Interviewer: A patch where greasy strand residues sit among acidic and basic ones sets a binder two jobs at once: cover the oily parts and still give every charge a suitable partner. That is the problem posed by our target, the hypervirulence associated protein TUDOR domain-containing protein from Microbacterium. Here are the two chains.
Target sequence: MSKDNRPIEIGDRFETEDDRDAGRVVEVIEVVSGPRYAGDPKGSIFRTVTEASPKNPQAVGNVQRVSERTLRGKYVRVSR
Starting binder, a 74-residue minibinder: GPAPYFKNQEVYMRIKRSFREYARENRELVLAFARNGRGRAEVVESAARRYGFPAAFMERFVEIHRALFLRELA

Co-folded model of the target and the binder:
């Protein structure tokens, strides 16, 4: 099974795999920083906005910082 | 004061769809803002008025998506 190793770009959307937040979708709106050093396990740091949050609708529009590791490990990239 | 919230997904997605239409029709105005910060008030006010949104919600939407519009419209 191949993983999607395509670089994370502004505009990419990610859906959570956490059933407690089922249906939550975030959109990458900014690259905050690249990796601190070669091989940094966190990778790049992104700023995301919550676009969908069925379990917590007040979260829609919230902006948060999320590491590349978290986006690749706890979310699934979905179509724009 | 605290940043405005969009209330829910339906409102957020409607603002998003509306502003994408606005940006296609007003590409140069939106690019001037995205590149240089020029004309923010004009973009926010005209888009909010055109689609019937509170200006504060449109302002927040436009602010947080500045990098996206630069990428998509340039």
């Amino acid at each position: 099974m191949s993983k999607d190793n395509r670089p994370i770009e502004i505009g990419d959307r990610f859906e959570t795999e956490d059933d407690r937040d089922a249906g939550r979708v975030v959109e990458v709106i900014e690259v905050v920083s690249g990796p601190r050093y070669a091989g940094d396990p966190k990778g790049s740091i992104f700023r995301t906005v919550t676009e969908a949050s069925p379990k917590n609708p007040q979260a829609v529009g919230n902006v948060q910082r999320v590491s590349e590791r978290t986006l690749r490990g706890k979310y699934v990239r979905v179509s724009r | 004061g605290p940043a405005p919230y969009f209330k829910n997904q339906e409102v957020y997605m409607r603002i998003k769809r509306s502003f994408r239409e606005y940006a296609r029709e007003n590409r140069e105005l939106v690019l001037a803002f995205a590149r240089n910060g020029r004309g923010r008030a004009e973009v926010v006010e005209s888009a909010a008025r055109r689609y019937g949104f509170p200006a504060a919600f449109m302002e927040r939407f436009v602010e947080i998506h500045r990098a996206l519009f630069l990428r998509e419209l340039a």
How does the starting design meet that problem?

Designer: Mostly with two helices. In helix 1, binder K16 forms salt bridges with target E27 and E51, though target R13, another positive charge, is close by. Binder Y12 hydrogen-bonds to E27 and lies against V49, E51 and V60. In helix 4, binder I64 covers V49 and V63, L68 covers I10, and R71 pairs with E9. Binder R60 hydrogen-bonds to the backbone of G61. The loop before helix 1 adds Y5 against N62 and F6 against G61. These structures and rankings are all computed, not measured, so any of them may be mistaken.

Interviewer: Start in helix 2 of the binder, with A32→E. What does that do?

Designer: The variant ranks about the same, so the starting design remains the best design so far. Neither A32 nor E32 has a steady contact with the target. The new negative charge probably sits too far from the interface to matter.

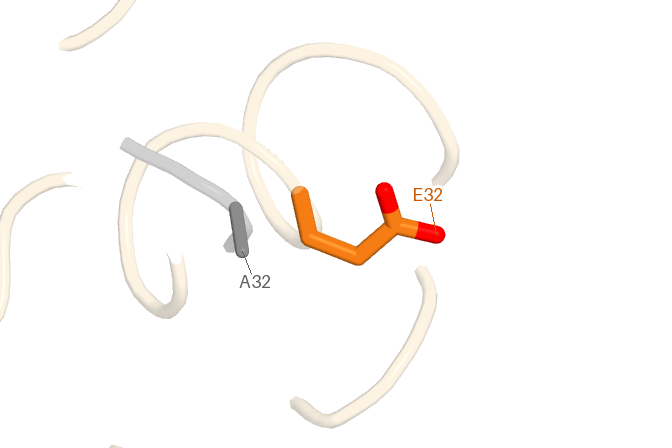
A32→E in helix 2, with the old side chain in gray and the new one in orange; no target residue, which would be blue, is close enough to be drawn. In every panel, a dashed line is a polar contact in that particular model; the description keeps to bonds found in a majority of the models.

Interviewer: Now two swaps together, K7→P/M13→Y. Position 7 is in the loop before helix 1, and position 13 is in the helix itself.

Designer: This variant ranks better and becomes the best design so far. M13 only grazes target E51, whereas Y13 lies against it and hydrogen-bonds to both E51 and R13. A tyrosine offers an aromatic face and a polar hydroxyl, which plausibly suits a spot with charged neighbors. At position 7, lysine brushes P57 and Q58, and proline brushes only P57. Elsewhere, binder Q9 gains a hydrogen bond to the backbone of S53, while Y12 loses its contact with V49. The swaps arrive together, so this variant alone can't say which one helps.

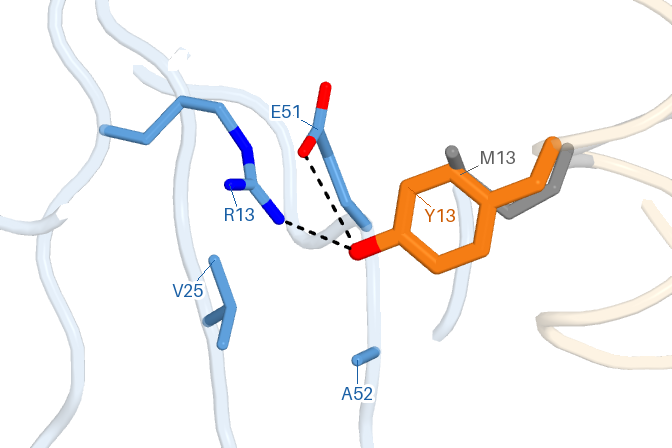
M13→Y in helix 1, near target residues R13, V25, E51 and A52.

Interviewer: Keep both of those, then, and try Q9→E, one helix turn before Y13.

Designer: It ranks far worse, and the best design so far keeps Q9. That glutamine lies against target A52 and hydrogen-bonds to the backbone of S53. With E9, the model no longer places the binder on the target with any confidence. The two side chains are nearly the same size, so the added negative charge is the likely problem, with target E51 nearby.

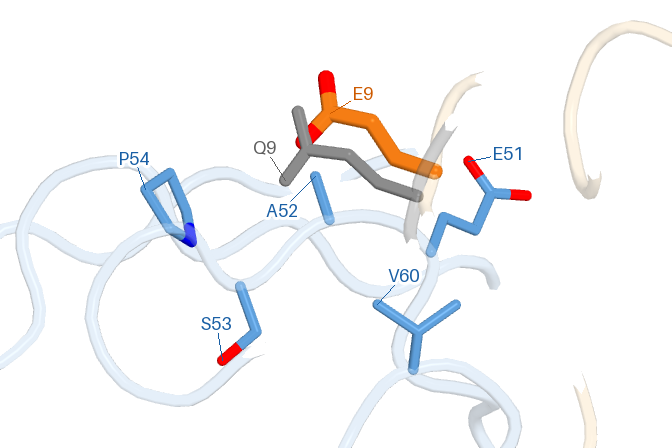
Q9→E in helix 1, near target residues E51, A52, S53, P54 and V60.

Interviewer: What about Y13→I/A67→S, one swap in helix 1 and the other in helix 4?

Designer: Far worse again, so neither swap is kept. Y13 has its hydrogen bonds to target R13 and E51 to lose, while A67 merely skims I10, I29 and E30. The variant has no dependable placement on the target. Isoleucine can't replace the tyrosine's hydrogen bonds, which may be the larger loss, but the pair doesn't separate the two effects.

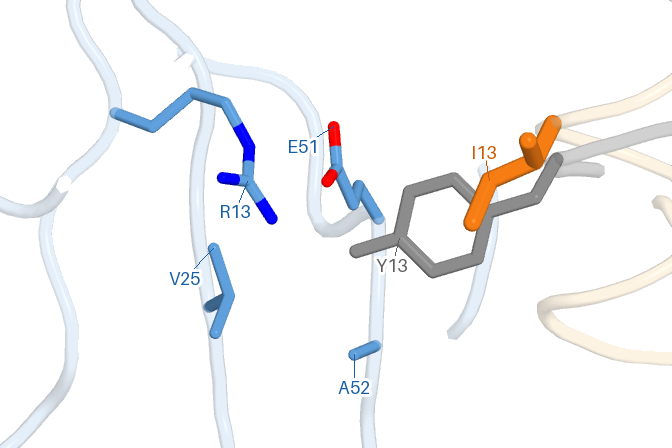
Y13→I in helix 1, near target residues R13, V25, E51 and A52.

Interviewer: Back to the loop before helix 1. Suppose F6→W, a larger aromatic.

Designer: That variant ranks worse, and F6 stays. Both side chains rest against target V60 and G61, so the direct contact survives. What disappears is the contact between binder Y12 and V60. Perhaps the bulkier tryptophan crowds its neighbor.

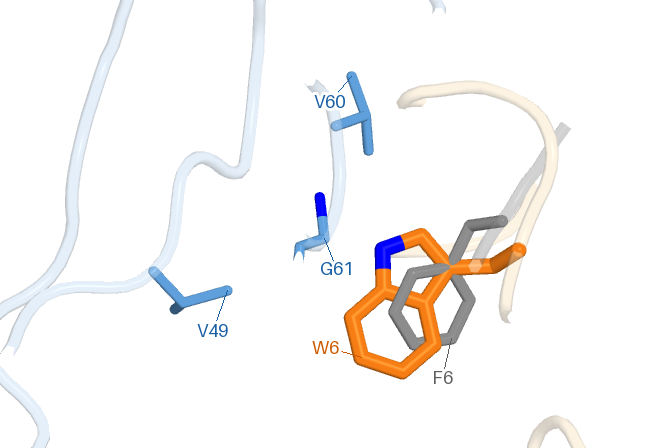
F6→W in the loop before helix 1, near target residues V49, V60 and G61.

Interviewer: And F6→H, a smaller ring with more polar character?

Designer: It ranks far worse, so phenylalanine still holds the position. Where F6 sits firmly against V60 and G61, H6 only skims them. A polar ring is probably a poor match for a valine and a glycine.

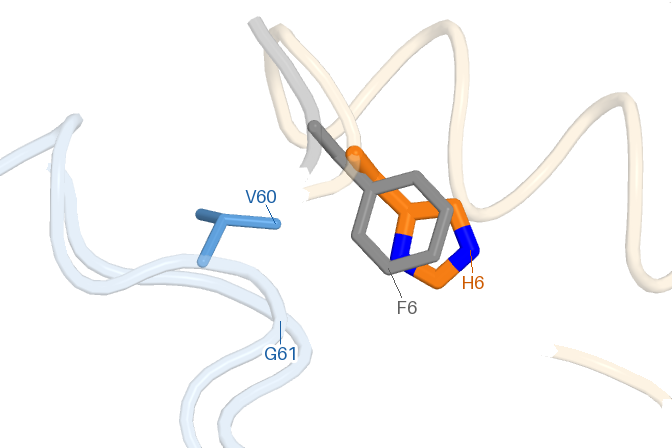
F6→H in the loop before helix 1, near target residues V60 and G61.

Interviewer: Position 13 again, this time with an acid: Y13→E.

Designer: The variant ranks far worse, and the best design so far is unchanged. The tyrosine's contacts with target R13 and E51 are gone, and the model can't settle on a placement for the binder. Target R13 might look like a partner for a glutamate, but E51 is there too, and repulsion from it is a reasonable suspect.

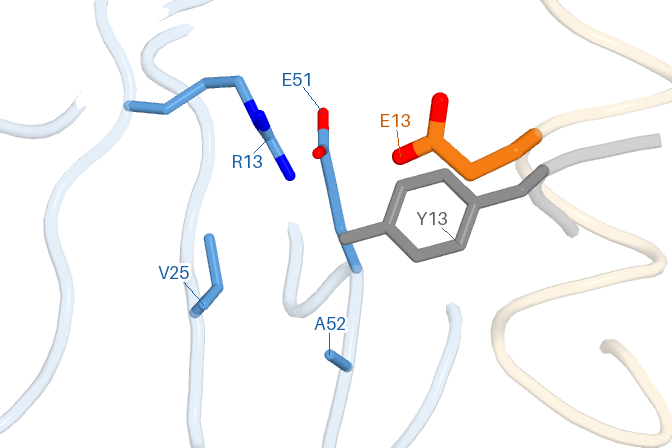
Y13→E in helix 1, near target residues R13, V25, E51 and A52.

Interviewer: Then a much finer change, Y13→F, which removes only the hydroxyl.

Designer: It ranks worse, though the drop is smaller than with glutamate. F13 still lies against target E51, but the hydrogen bonds to R13 and E51 are lost. Since the ring stays and only the hydroxyl goes, this swap isolates the hydroxyl's predicted value. Y13 is kept.

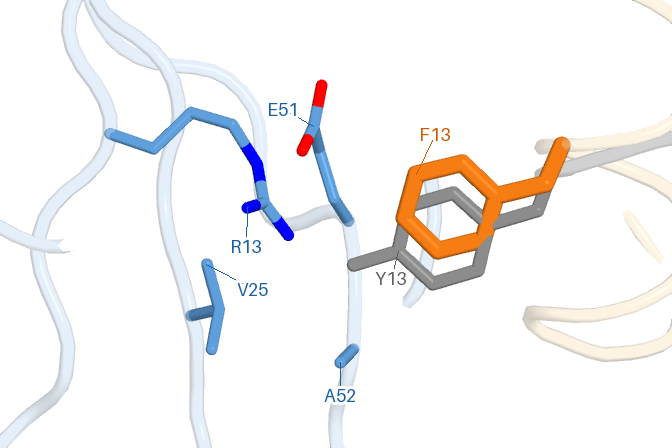
Y13→F in helix 1, near target residues R13, V25, E51 and A52.

Interviewer: In the loop at the start of the binder, try Y5→R.

Designer: This one ranks better, and R5 joins the best design so far. In that design, Y5 rests against target G61. R5 instead hydrogen-bonds to N62 and to the backbone of Q58. A long, polar, charged side chain plausibly gets more from these polar groups than an aromatic ring does.

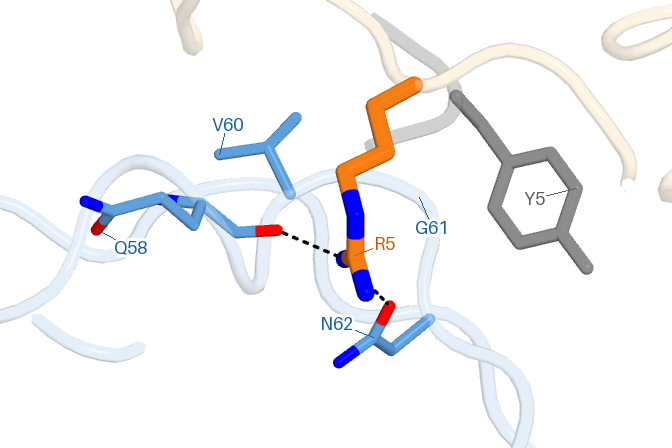
Y5→R in the loop before helix 1, near target residues Q58, V60, G61 and N62.

Interviewer: With R5 in place, consider A34→L in helix 2.

Designer: It ranks about the same, so A34 stays. Neither side chain touches the target steadily. Several contacts from helix 4 do drop out: I64 with V63, H65 with E27, and A67 with E30. The contacts don't explain why the ranking holds despite those losses.

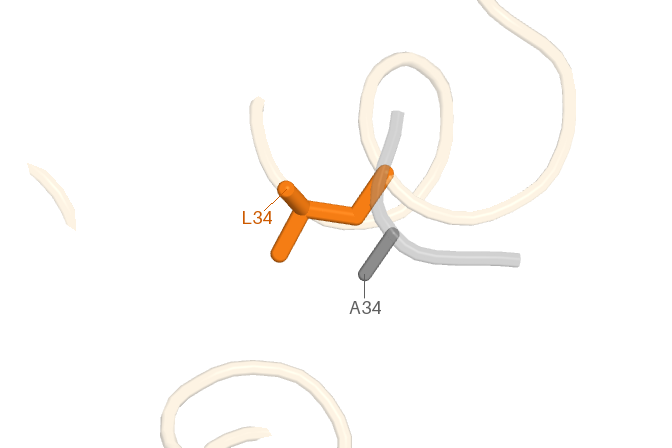
A34→L in helix 2, with no target residue close enough to be drawn.

Interviewer: What if the larger side chain goes into helix 4 instead, as A67→L?

Designer: The ranking is about the same here too, and the alanine is retained. Both A67 and L67 lie against target E30. The extra greasy bulk presumably gains little beside a charged residue.

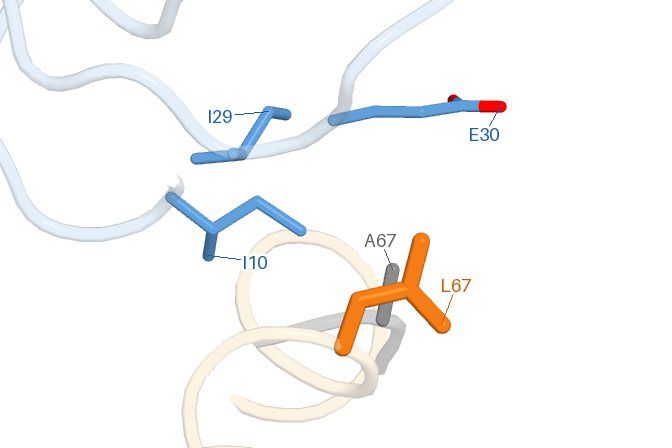
A67→L in helix 4, near target residues I10, I29 and E30.

Interviewer: Another pair: Y13→F/R71→Y, in helices 1 and 4.

Designer: The pair ranks worse, and neither swap is carried forward. F13 keeps its contact with target E51 but loses the hydrogen bonds, as it does on its own. Y71 still covers I10, but the salt bridge between R71 and E9 is gone, as expected when a positive charge is removed. Three other binder contacts vanish: F6 with V60, Q9 with the S53 backbone, and H65 with E27. Y13→F already ranks worse alone, so the share due to R71→Y remains unknown.

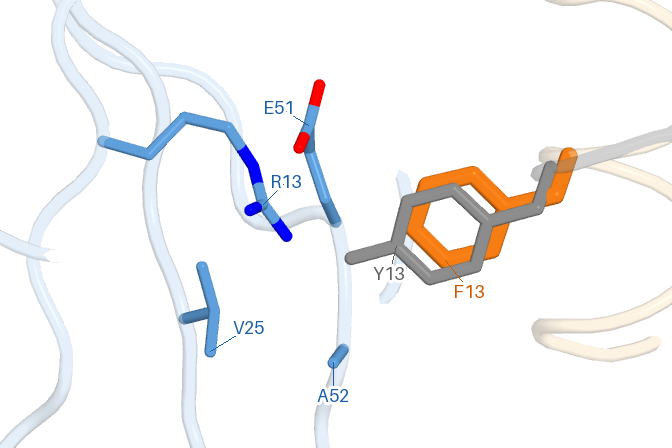
Y13→F, from the variant that also carries R71→Y, near target residues R13, V25, E51 and A52.

Interviewer: Position 13 has seen an acid. How about a base, Y13→R?

Designer: Far worse, so tyrosine stays. R13 on the binder finds no steady contact with the target, and binder H65 also loses its hydrogen bond to E27. The target has its own R13 at this spot, so repulsion between like charges may outweigh any attraction to E51.

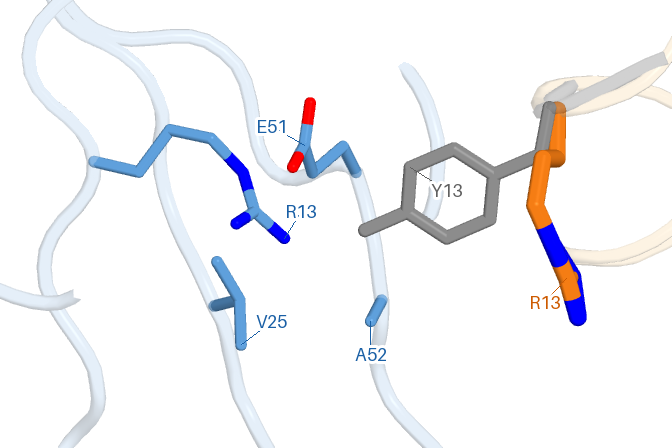
Y13→R in helix 1, near target residues R13, V25, E51 and A52.

Interviewer: Two swaps in helix 1, then: Q9→R/Y12→F.

Designer: This variant ranks far worse, and both original residues remain. Q9 has its contact with target A52 and its hydrogen bond to the S53 backbone, while Y12 lies against E51 and V60. With both changed, no trustworthy placement remains. Arginine is larger than glutamine and charged, so it may fit badly here, but the effect of losing Y12's hydroxyl can't be separated from it.

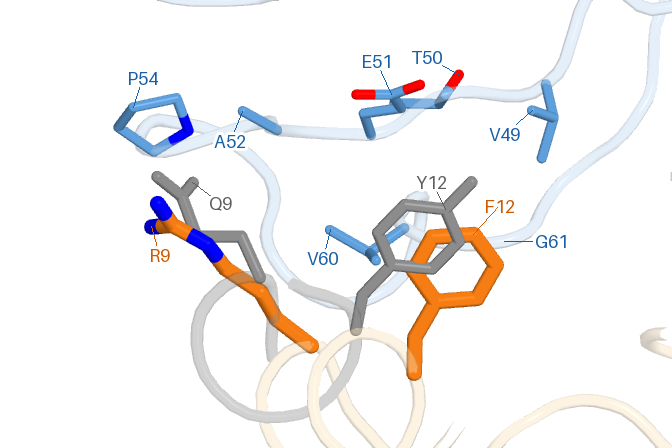
Q9→R/Y12→F in helix 1, near target residues V49, T50, E51, A52, P54, V60 and G61.

Interviewer: In helix 4, I64→L keeps the same atoms and only changes the branching. Does that register?

Designer: It does: the variant ranks better and becomes the best design so far. I64 covers target V49 and V63, while L64 keeps V49 and trades V63 for I29. Both side chains are greasy, so the different shape is the likely reason. The gain comes even though binder A67 loses its contact with E30.

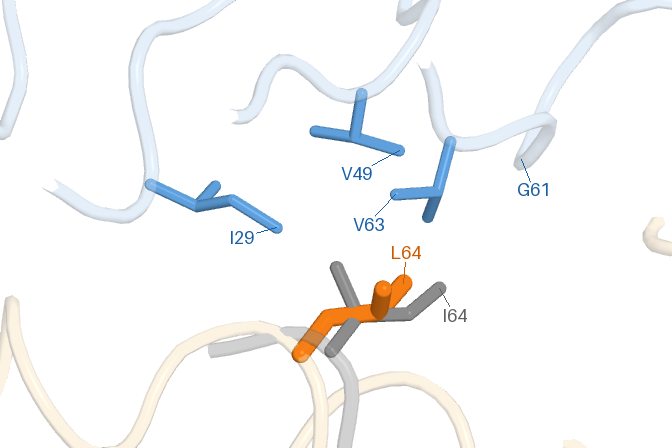
I64→L in helix 4, near target residues I29, V49, G61 and V63.

Interviewer: And R60→P, also in helix 4, made with L64 present?

Designer: It ranks far worse, so R60 stays. The arginine's hydrogen bond to the backbone of target G61 is lost, and the binder has no reliable placement. Proline has no polar side chain to replace that bond, and it also tends to disrupt a helix.

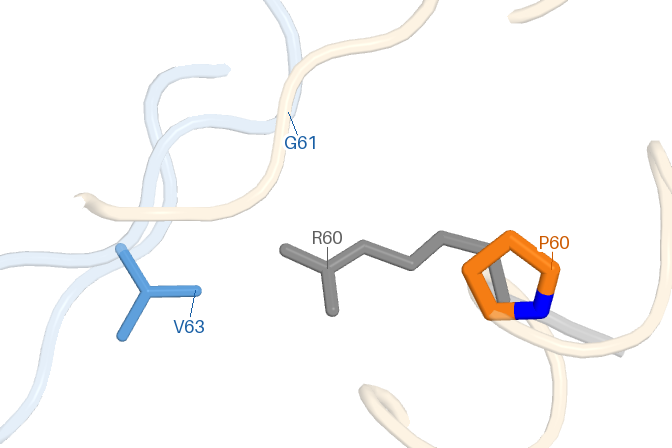
R60→P in helix 4, laid onto the earlier design's pose, near target residues G61 and V63.

Interviewer: Which sequence stands at the end, and how does it compare with the start?

Designer: The overall best is the I64→L variant, which carries Y5→R, K7→P, M13→Y and I64→L. It ranks far better than the starting design, and its modelled interface is confident.
Final binder: GPAPRFPNQEVYYRIKRSFREYARENRELVLAFARNGRGRAEVVESAARRYGFPAAFMERFVELHRALFLRELA

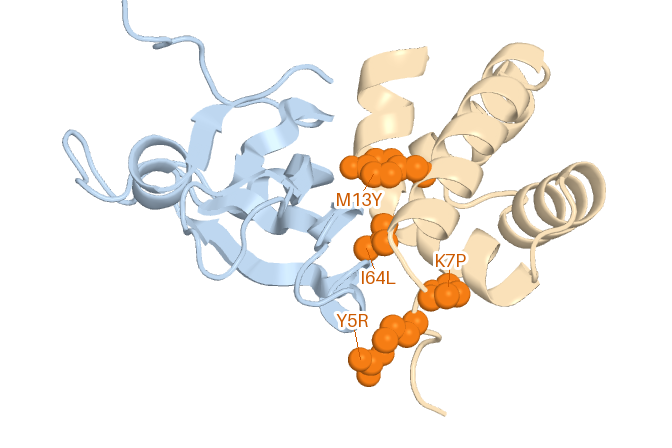
The whole final complex, with the target in pale blue, the binder in pale orange, and the side chains that differ from the start as orange spheres.

Interviewer: What, then, does this target want from a binder?

Designer: The predictions favor a tyrosine at binder position 13, where it can lie against target E51 and hydrogen-bond to E51 and R13. Phenylalanine ranks worse there, and glutamate and arginine far worse. Isoleucine fails too, though only alongside A67→S. Position 9 favors a neutral, polar glutamine beside A52 and the S53 backbone. Glutamate fails alone, while arginine is tested only with Y12→F.

Position 6 wants phenylalanine against V60 and G61, rather than a larger tryptophan or a more polar histidine. Position 64 wants a greasy side chain, with leucine favored over isoleucine against I29 and V49. Position 60 favors arginine for its bond to the G61 backbone, and proline is one to avoid.

Some lessons are softer. Arginine ranks better than tyrosine at position 5, yet its hydrogen bonds are not among the final model's listed contacts. The effect of K7→P is never isolated, nor is that of R71→Y. K16, with its salt bridges to E27 and E51, looks important but is never changed. Positions 32 and 34, away from the interface, tolerate the swaps tried, and leucine at 67 brings no gain. Overall, the predictions favor matching each greasy patch with a well-shaped greasy side chain, and avoiding new charge at positions 9 and 13.